The target is an Inovirus Gp2 family protein from Alteromonadales, possibly a single domain of it.

Target sequence: MYLTHQRIFEYSGQLWLINSRKSGCYTPMLKTMIEQVLVMLTYYKRVTLIRFDLHQPTNTATSKRITQFNRRFKQKLIARYGVNKVGFCWCREQEKAKAQHYHFVVMLDGRTVQASWGIGLLVNEVWQQMGGTYWLPKRHYNLVRGELNELSKAIYRVSYLAKGRGKGYRPAQSKDYGTSRLKPNVTNYPHFK

Starting binder: MEEIKKFIREYIKENGHEMSPAELFLKVSDDYFKKIGIGDYGDNEELDLELLEAFREVMEELR

A model of the two together, with the target as the first chain:
Amino acid sequence: MYLTHQRIFEYSGQLWLINSRKSGCYTPMLKTMIEQVLVMLTYYKRVTLIRFDLHQPTNTATSKRITQFNRRFKQKLIARYGVNKVGFCWCREQEKAKAQHYHFVVMLDGRTVQASWGIGLLVNEVWQQMGGTYWLPKRHYNLVRGELNELSKAIYRVSYLAKGRGKGYRPAQSKDYGTSRLKPNVTNYPHFK
Amino acid sequence: MEEIKKFIREYIKENGHEMSPAELFLKVSDDYFKKIGIGDYGDNEELDLELLEAFREVMEELR
Repeated sequence: MYLTHQRIFEYSGQLWLINSRKSGCYTPMLKTMIEQVLVMLTYYKRVTLIRFDLHQPTNTATSKRITQFNRRFKQKLIARYGVNKVGFCWCREQEKAKAQHYHFVVMLDGRTVQASWGIGLLVNEVWQQMGGTYWLPKRHYNLVRGELNELSKAIYRVSYLAKGRGKGYRPAQSKDYGTSRLKPNVTNYPHFK
Repeated sequence: MEEIKKFIREYIKENGHEMSPAELFLKVSDDYFKKIGIGDYGDNEELDLELLEAFREVMEELR
């Protein structure tokens, strides 16, 4: 996977500041993750983006736990909030001598969900039932279609998931990350000039 | 913000018309950091984002 150390990443006709210092960012991951943030704004004028971490007590050979988490979490989001489109990005990270953990971003209709702590309760419920040890809330961002400042802050935060941490196996196996695969509502796709 | 935009406008007027927007931003931001003595970009995430915002506004003005 191609790795950039540049401070700026050009995507969809706009310059985005990315968190590339030290380890750089993988450009295929950046493209996929930024696209899903932009796509969510084609469905909703307001999008709530929530960043959190998930920890597990022991290493696992695959990302089956996060895949199952994502499925159950999405089901509970639909049931609790009635949400229609759910955007997400995740990556798996491991350092020697520590269990793997996951960085996760969820994106939801901002008219339905405005704050992160109710979502955090749901994350904790689902993750603990699956043998996770805890979760760490990070930040949330309230995005508005056509407004670049908060979007730029959110994209900078999301770019952390694309970092090229110095492990011998990362990211030769690009299946240690995942995104939603929502297609844009092309009528509302942002046209940055 | 207005002082940053003034710096960027003057920089672009003197240097800017044959560079890509990305090249131009990187050069102007490096020179701004040197001027104010903060060192490398990324030492202050808030300033980096403020520079990008100011740069976008100036580029829109000059379009």

All structures and binding outcomes here were computed, and none was measured.

## Design 1: serine 29 to isoleucine

The binder's Ser29, in its second helix, hydrogen-bonded to the target's Arg7. Against the starting design, the isoleucine variant lost on predicted affinity. It had no reliable pose, but isoleucine lacks a hydroxyl, so losing that bond was a plausible cause.

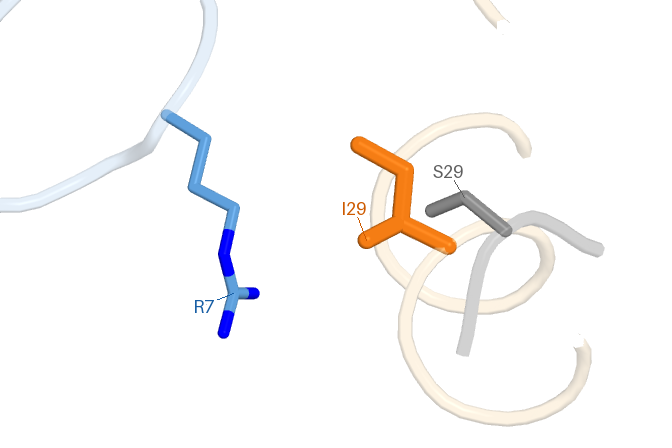
Serine 29 (old side chain, gray) to isoleucine (new side chain, orange), with the target's Arg7 (blue). Dashes in these pictures mark polar contacts in a single prediction; the discussion ignores those that don't recur across predictions.

## Design 2: phenylalanine 25 to tryptophan

On the same helix, Phe25 rested against the target's Ile8. Introducing tryptophan was predicted to lower binding sharply. The binder could not be placed with confidence; perhaps the double ring was too bulky here.

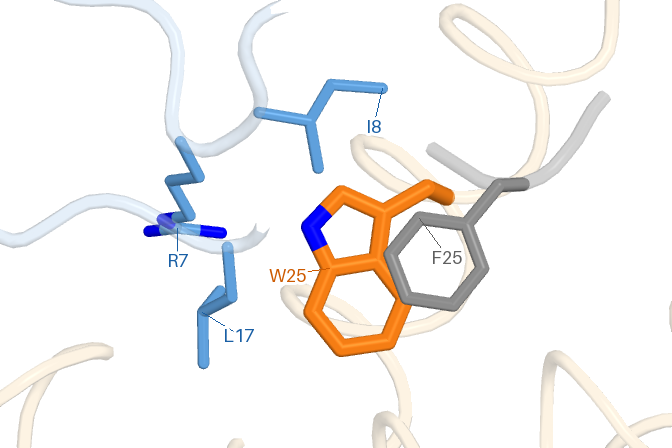
Phenylalanine 25 to tryptophan, with the target's Arg7, Ile8 and Leu17.

## Design 3: serine 29 to valine

Valine is closer than isoleucine to the size of Ser29, the binder's hydrogen-bond partner for the target's Arg7. Taken on its own, this change appeared to disfavor predicted binding. The pose was again uncertain, though the result suggested that a smaller greasy group was no substitute for the hydroxyl.

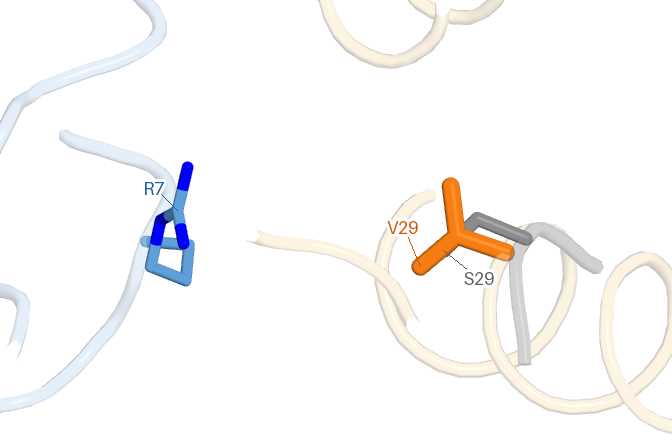
Serine 29 to valine, with the target's Arg7.

## Design 4: leucine 49 to phenylalanine

Leu49, in the binder's third helix, touched the target's Leu17, Ser152 and Lys153. The computed verdict on phenylalanine was strongly beneficial, making this the best design so far, and the change was carried forward.

The ring kept those neighbors and also reached the target's Tyr156, probably filling the site more fully. Elsewhere, the binder's Phe25 met the target's Leu15, while its Glu45 and Gly42 backbone gained hydrogen bonds to the target's Tyr156 and Arg21, respectively. The binder's Asp48 let go of the target's Leu17.

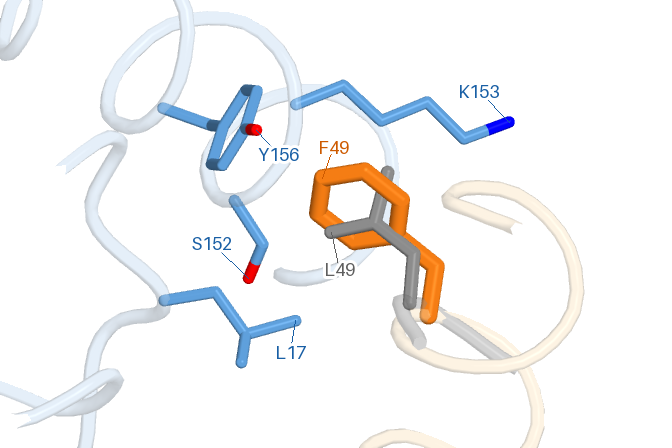
Leucine 49 to phenylalanine, with the target's Leu17, Ser152, Lys153 and Tyr156.

## Design 5: serine 29 to isoleucine, with Phe49

In the updated binder, Ser29 still hydrogen-bonded to the target's Arg7. With isoleucine, binding was expected to fall steeply. Ile29 only grazed the arginine, and the binder's Leu26 lost its backbone hydrogen bond to it as well. Serine may therefore have helped position Arg7 for both bonds.

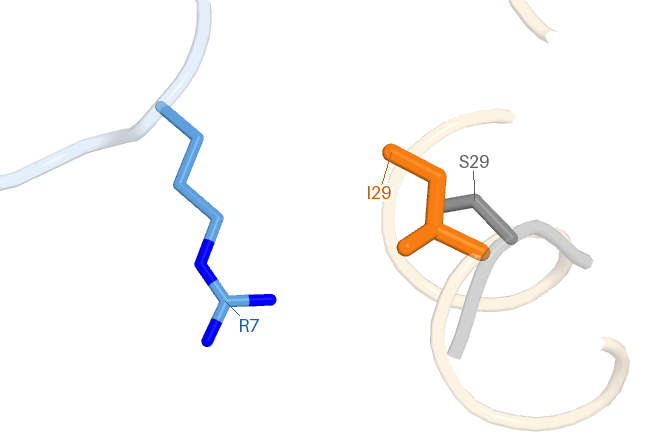
Serine 29 to isoleucine, with the target's Arg7.

## Design 6: phenylalanine 49 to isoleucine

The binder's Phe49 lay against the target's Leu17, Ser152, Lys153 and Tyr156. Isoleucine made the binder far inferior, by prediction, to the best design so far. No dependable pose emerged, but a short, branched side chain presumably could not cover the same surface as a flat ring.

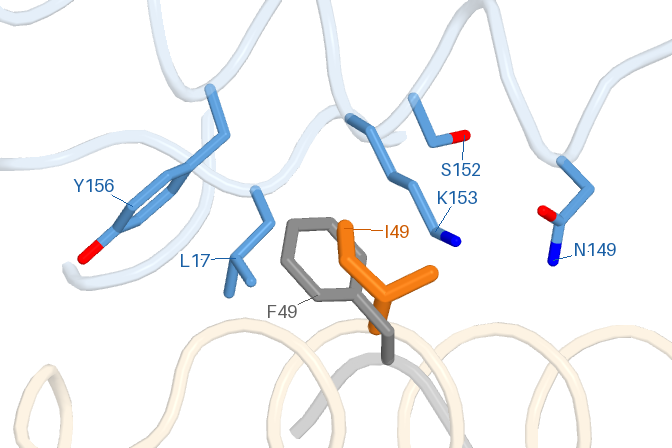
Phenylalanine 49 to isoleucine, with the target's Leu17, Asn149, Ser152, Lys153 and Tyr156.

## Design 7: lysine 13 to isoleucine

Lys13, in the binder's first helix, had no lasting contact with the target. Against the best design so far, the isoleucine variant roughly tied on predicted affinity. It made no lasting contact either, which likely explained the indifference. Lysine stayed.

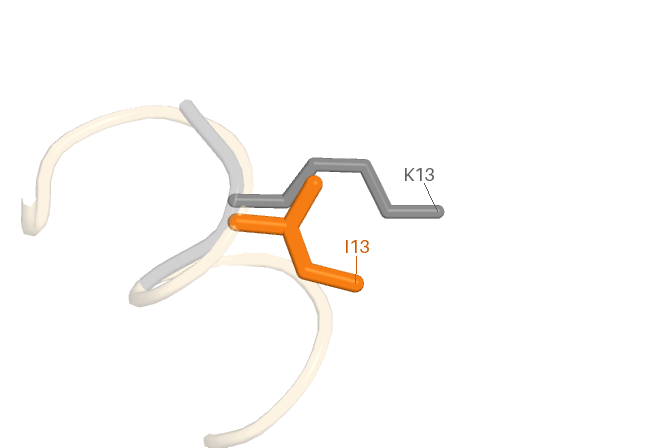
Lysine 13 to isoleucine, with no target residue near enough to draw.

## Design 8: leucine 52 to glutamate

Leu52, in the binder's third helix, leaned on the target's Leu17. Introducing glutamate was predicted to weaken binding greatly. The variant's placement was unresolved, but pressing a charge against a nonpolar surface usually costs favorable contacts with water, and may have done so here.

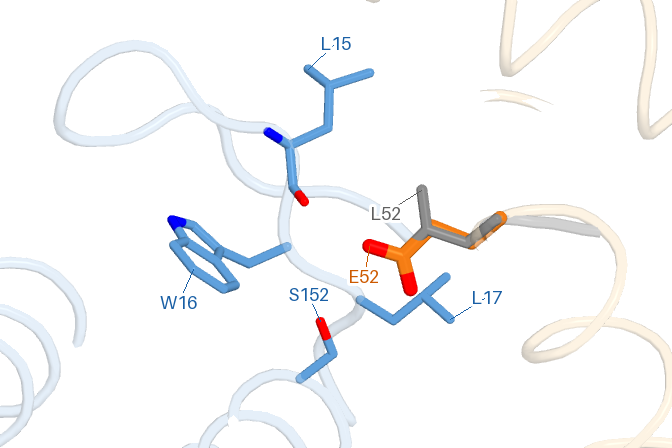
Leucine 52 to glutamate, with the variant laid onto the earlier design's pose beside the target's Leu15, Trp16, Leu17 and Ser152.

## Design 9: alanine 22 to tryptophan

Ala22, early in the binder's second helix, lightly brushed the target's Ile8, Glu10 and Leu15. By itself, tryptophan appeared to disfavor predicted binding heavily. With no trustworthy pose, crowding was only a guess: light contact need not mean room for a large ring.

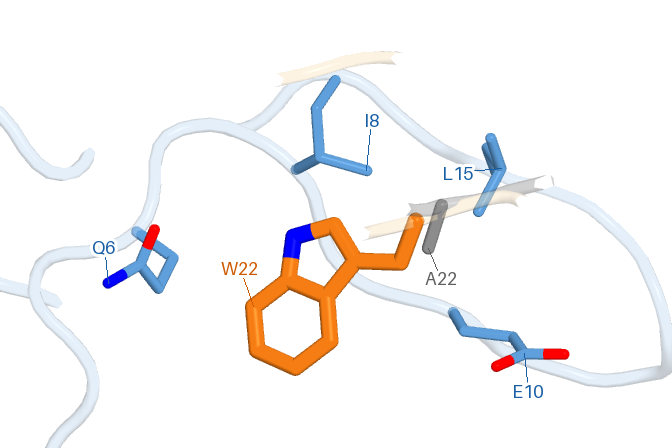
Alanine 22 to tryptophan, with the target's Gln6, Ile8, Glu10 and Leu15.

## Design 10: alanine 22 to glycine

Glycine removed the methyl group with which the binder's Ala22 skimmed the target's Ile8, Glu10 and Leu15. The computed verdict was that this hardly mattered. Gly22 remained in faint contact with Ile8 and Leu15, suggesting that the methyl contributed little. Alanine was retained.

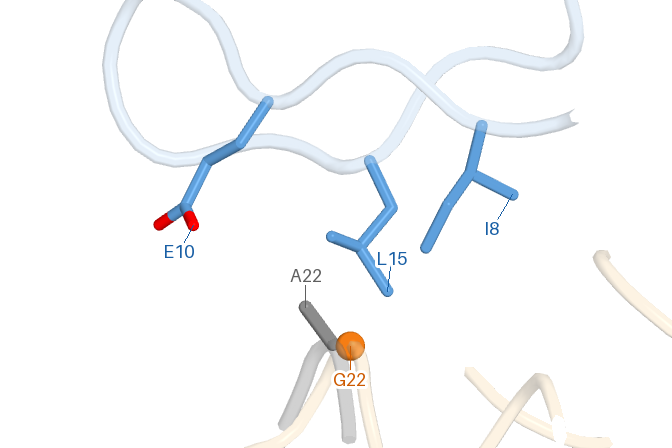
Alanine 22 to glycine, with the target's Ile8, Glu10 and Leu15.

## Design 11: arginine 56 to histidine

Arg56, in the binder's third helix, hydrogen-bonded to the target's Gln14, Ser152 and Leu15 backbone, and packed against Gln14 and Leu148. For histidine, binding was expected to drop a long way.

Of those contacts, His56 kept only the Gln14 bond and the Leu148 packing. The binder's Phe25 and Arg63 also parted from the target's Leu15 and Lys193, respectively. Histidine probably lacked the reach and the multiple hydrogen-bond donors that let arginine bridge several partners.

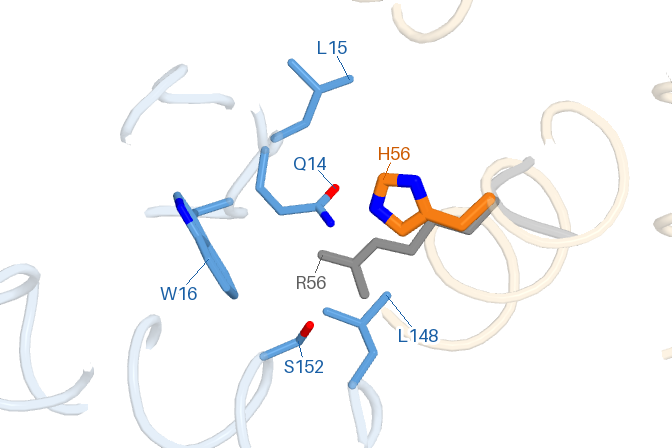
Arginine 56 to histidine, with the target's Gln14, Leu15, Trp16, Leu148 and Ser152.

## Design 12: glutamate 45 to methionine

Glu45, early in the binder's third helix, lay against the target's Tyr156 and hydrogen-bonded to it. Methionine made the binder superior in predicted binding to the best design so far, and was carried forward with Phe49. Met45 kept the packing without the bond. A flexible, nonpolar side chain may have suited the tyrosine ring better than a charged one.

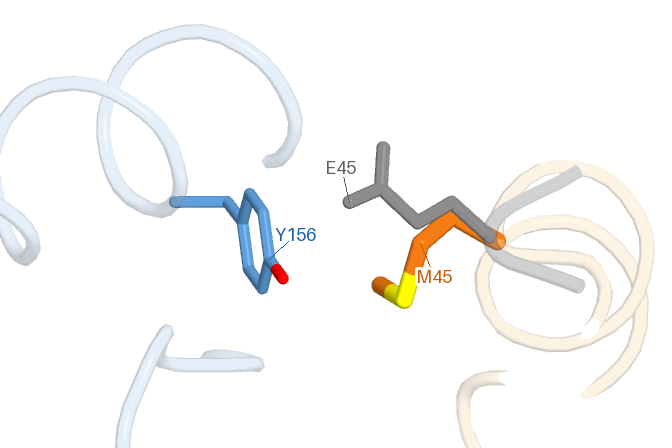
Glutamate 45 to methionine, with the target's Tyr156.

## Design 13: alanine 22 to lysine

The binder's Ala22 still made only glancing contact with the target's Ile8, Glu10 and Leu15. Against the best design so far, the lysine variant lost on predicted affinity. Lys22 hydrogen-bonded to the target's Gln6 and packed against Ile8 and Leu15, so its contacts did not explain the loss. Together with tryptophan and glycine, it suggested a preference for small residues.

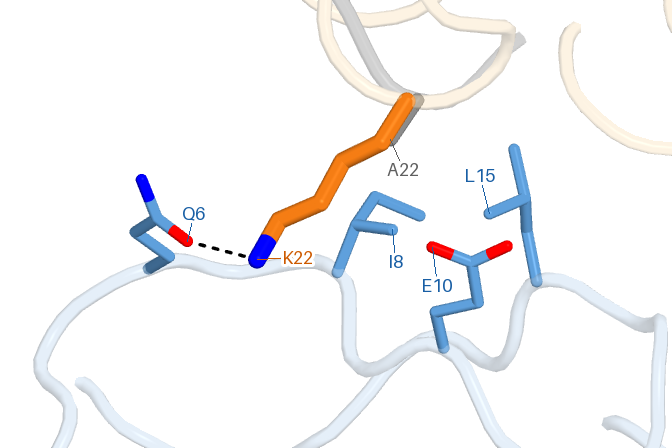
Alanine 22 to lysine, with the target's Gln6, Ile8, Glu10 and Leu15.

## Design 14: leucine 26 to alanine

Leu26, in the binder's second helix, pressed against the target's Arg7 and Ile8, and its backbone hydrogen-bonded to Arg7. Introducing alanine was predicted to raise binding, and Ala26 joined Met45 and Phe49 in the best design so far.

The backbone bond survived, though the side-chain packing did not. The binder's Ala22 now met the target's Gln6, and its Phe25 reached the target's Arg7 and Leu17. Trimming leucine may have let the helix settle closer, outweighing two further losses: the binder's Glu53 bond to the target's Asn149, and its Arg56 contact with the target's Leu148.

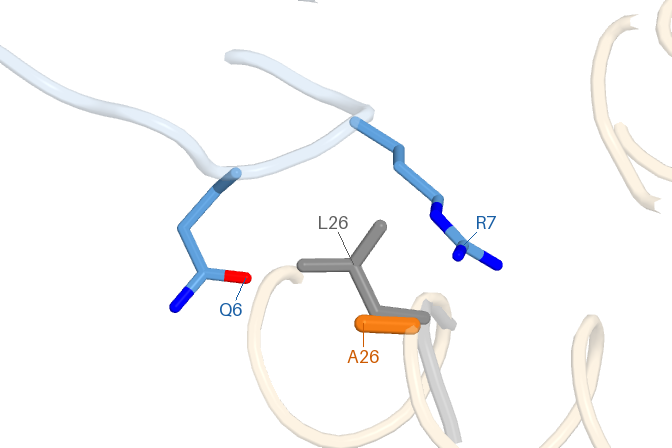
Leucine 26 to alanine, with the old binder laid onto the new pose beside the target's Gln6 and Arg7.

## Design 15: glycine 42 to aspartate

Gly42, in the loop before the binder's third helix, just grazed the target's Arg21. Taken alone, aspartate appeared to disfavor predicted binding strongly.

Asp42 formed a salt bridge with Arg21, and the binder's Asp48 gained one with the target's Arg7. However, the binder's Ala22 and Phe25 lost the contacts they had gained with Ala26. The loop may have needed glycine's flexibility to keep the helices well seated.

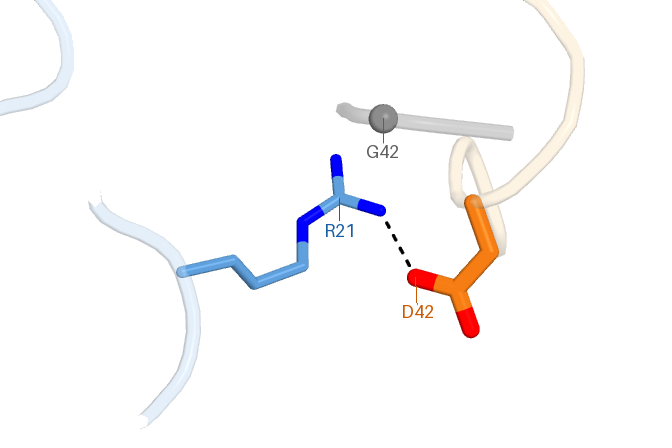
Glycine 42 to aspartate, with the target's Arg21.

## Design 16: serine 29 to alanine

Alanine removed just the hydroxyl through which the binder's Ser29 bonded to the target's Arg7. The computed verdict was severely detrimental. Ala29 scarcely reached the arginine, and the binder's Ala26 lost its backbone bond to it, despite some new contacts elsewhere. Since alanine added no bulk, this pointed to the hydroxyl itself as important.

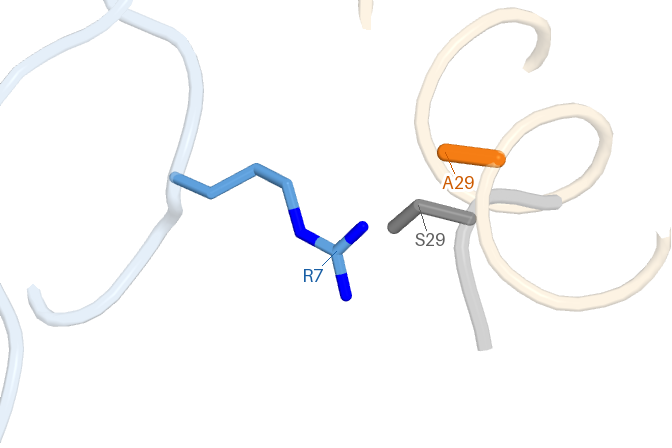
Serine 29 to alanine, with the target's Arg7.

## Design 17: alanine 22 to lysine, with Ala26

The binder's Ala22 now sat against the target's Gln6. For lysine in this setting, binding was expected to fall sharply.

Lys22 again bonded to Gln6 and touched the target's Ile8 and Leu15, and new polar contacts formed along the binder's third helix. But the binder's Phe25 left the target's Arg7 and Leu17, and its Ala26 backbone bond to Arg7 vanished. The long side chain probably disturbed the second helix's close fit.

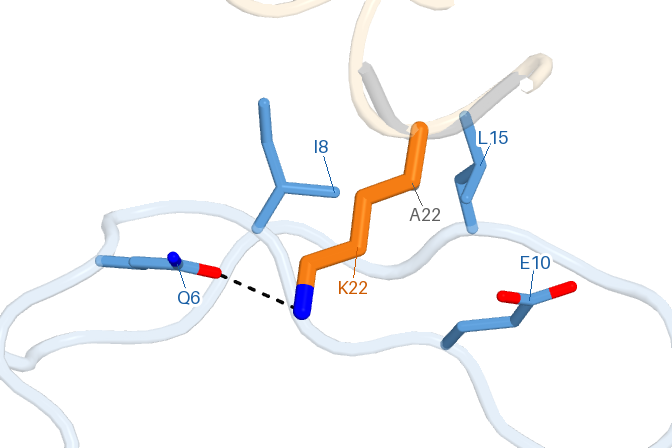
Alanine 22 to lysine, with the old binder laid onto the new pose beside the target's Gln6, Ile8, Glu10 and Leu15.

## Design 18: serine 29 to aspartate

This change put a negative charge where the binder's Ser29 hydrogen-bonded to the target's positive Arg7. It left the binder far inferior in predicted binding to the best design so far.

Asp29 did form a salt bridge with Arg7, as did the binder's Asp48. Yet the binder's Ala26 lost its backbone bond, and its Phe25 lost the target's Arg7 and Leu17. Across all the replacements tried, serine's small, neutral hydroxyl seemed best at holding the arginine in a useful position.

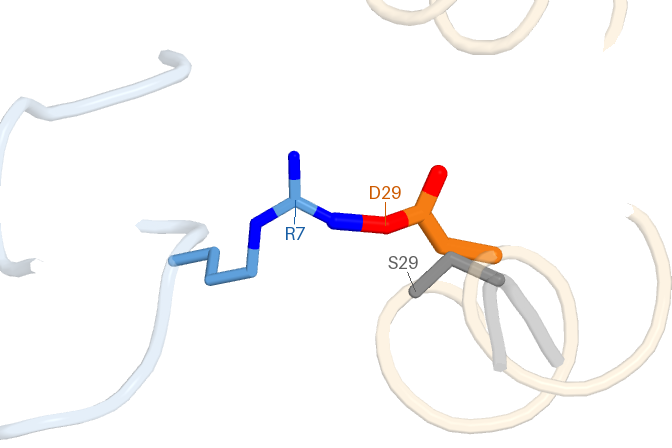
Serine 29 to aspartate, with the target's Arg7.

## What the predictions favor

The best design overall was design 14, combining leucine 26 to alanine, glutamate 45 to methionine and leucine 49 to phenylalanine. It had a confidently modelled interface and was predicted to bind far better than the starting design.

Final binder: MEEIKKFIREYIKENGHEMSPAELFAKVSDDYFKKIGIGDYGDNMELDFELLEAFREVMEELR

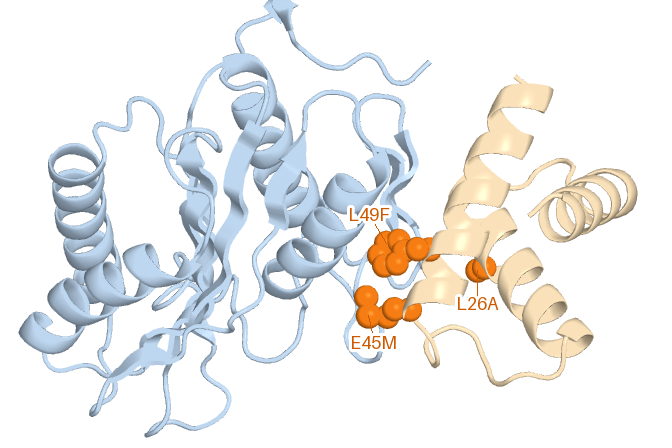
The final complex, with the target pale blue, the binder pale orange and the side chains that differ from the start as orange spheres.

On the binder's second helix, the predictions favored a close fit around the target's Arg7. That meant serine at 29, small residues at 22 and 26, and phenylalanine at 25 against the target's Arg7, Ile8 and Leu17. The binder's Asp30 and Tyr41 also contacted Arg7, but were never varied.

On the third helix, they favored methionine at 45 and an aromatic ring at 49 beside the target's Tyr156, nonpolar leucine at 52, and arginine at 56 to bridge the target's Gln14, Ser152 and Leu15 backbone. The binder's Glu46, paired with the target's Lys153, and its Phe55, against the target's Ile8 and Leu15, went untested.

The predictions argued against extra bulk at binder positions 22 and 25, isoleucine at 49, histidine at 56, and negative charge at 29, 42 or 52. Even an added salt bridge went with weaker predicted binding when the fit around the target's Arg7 was disturbed.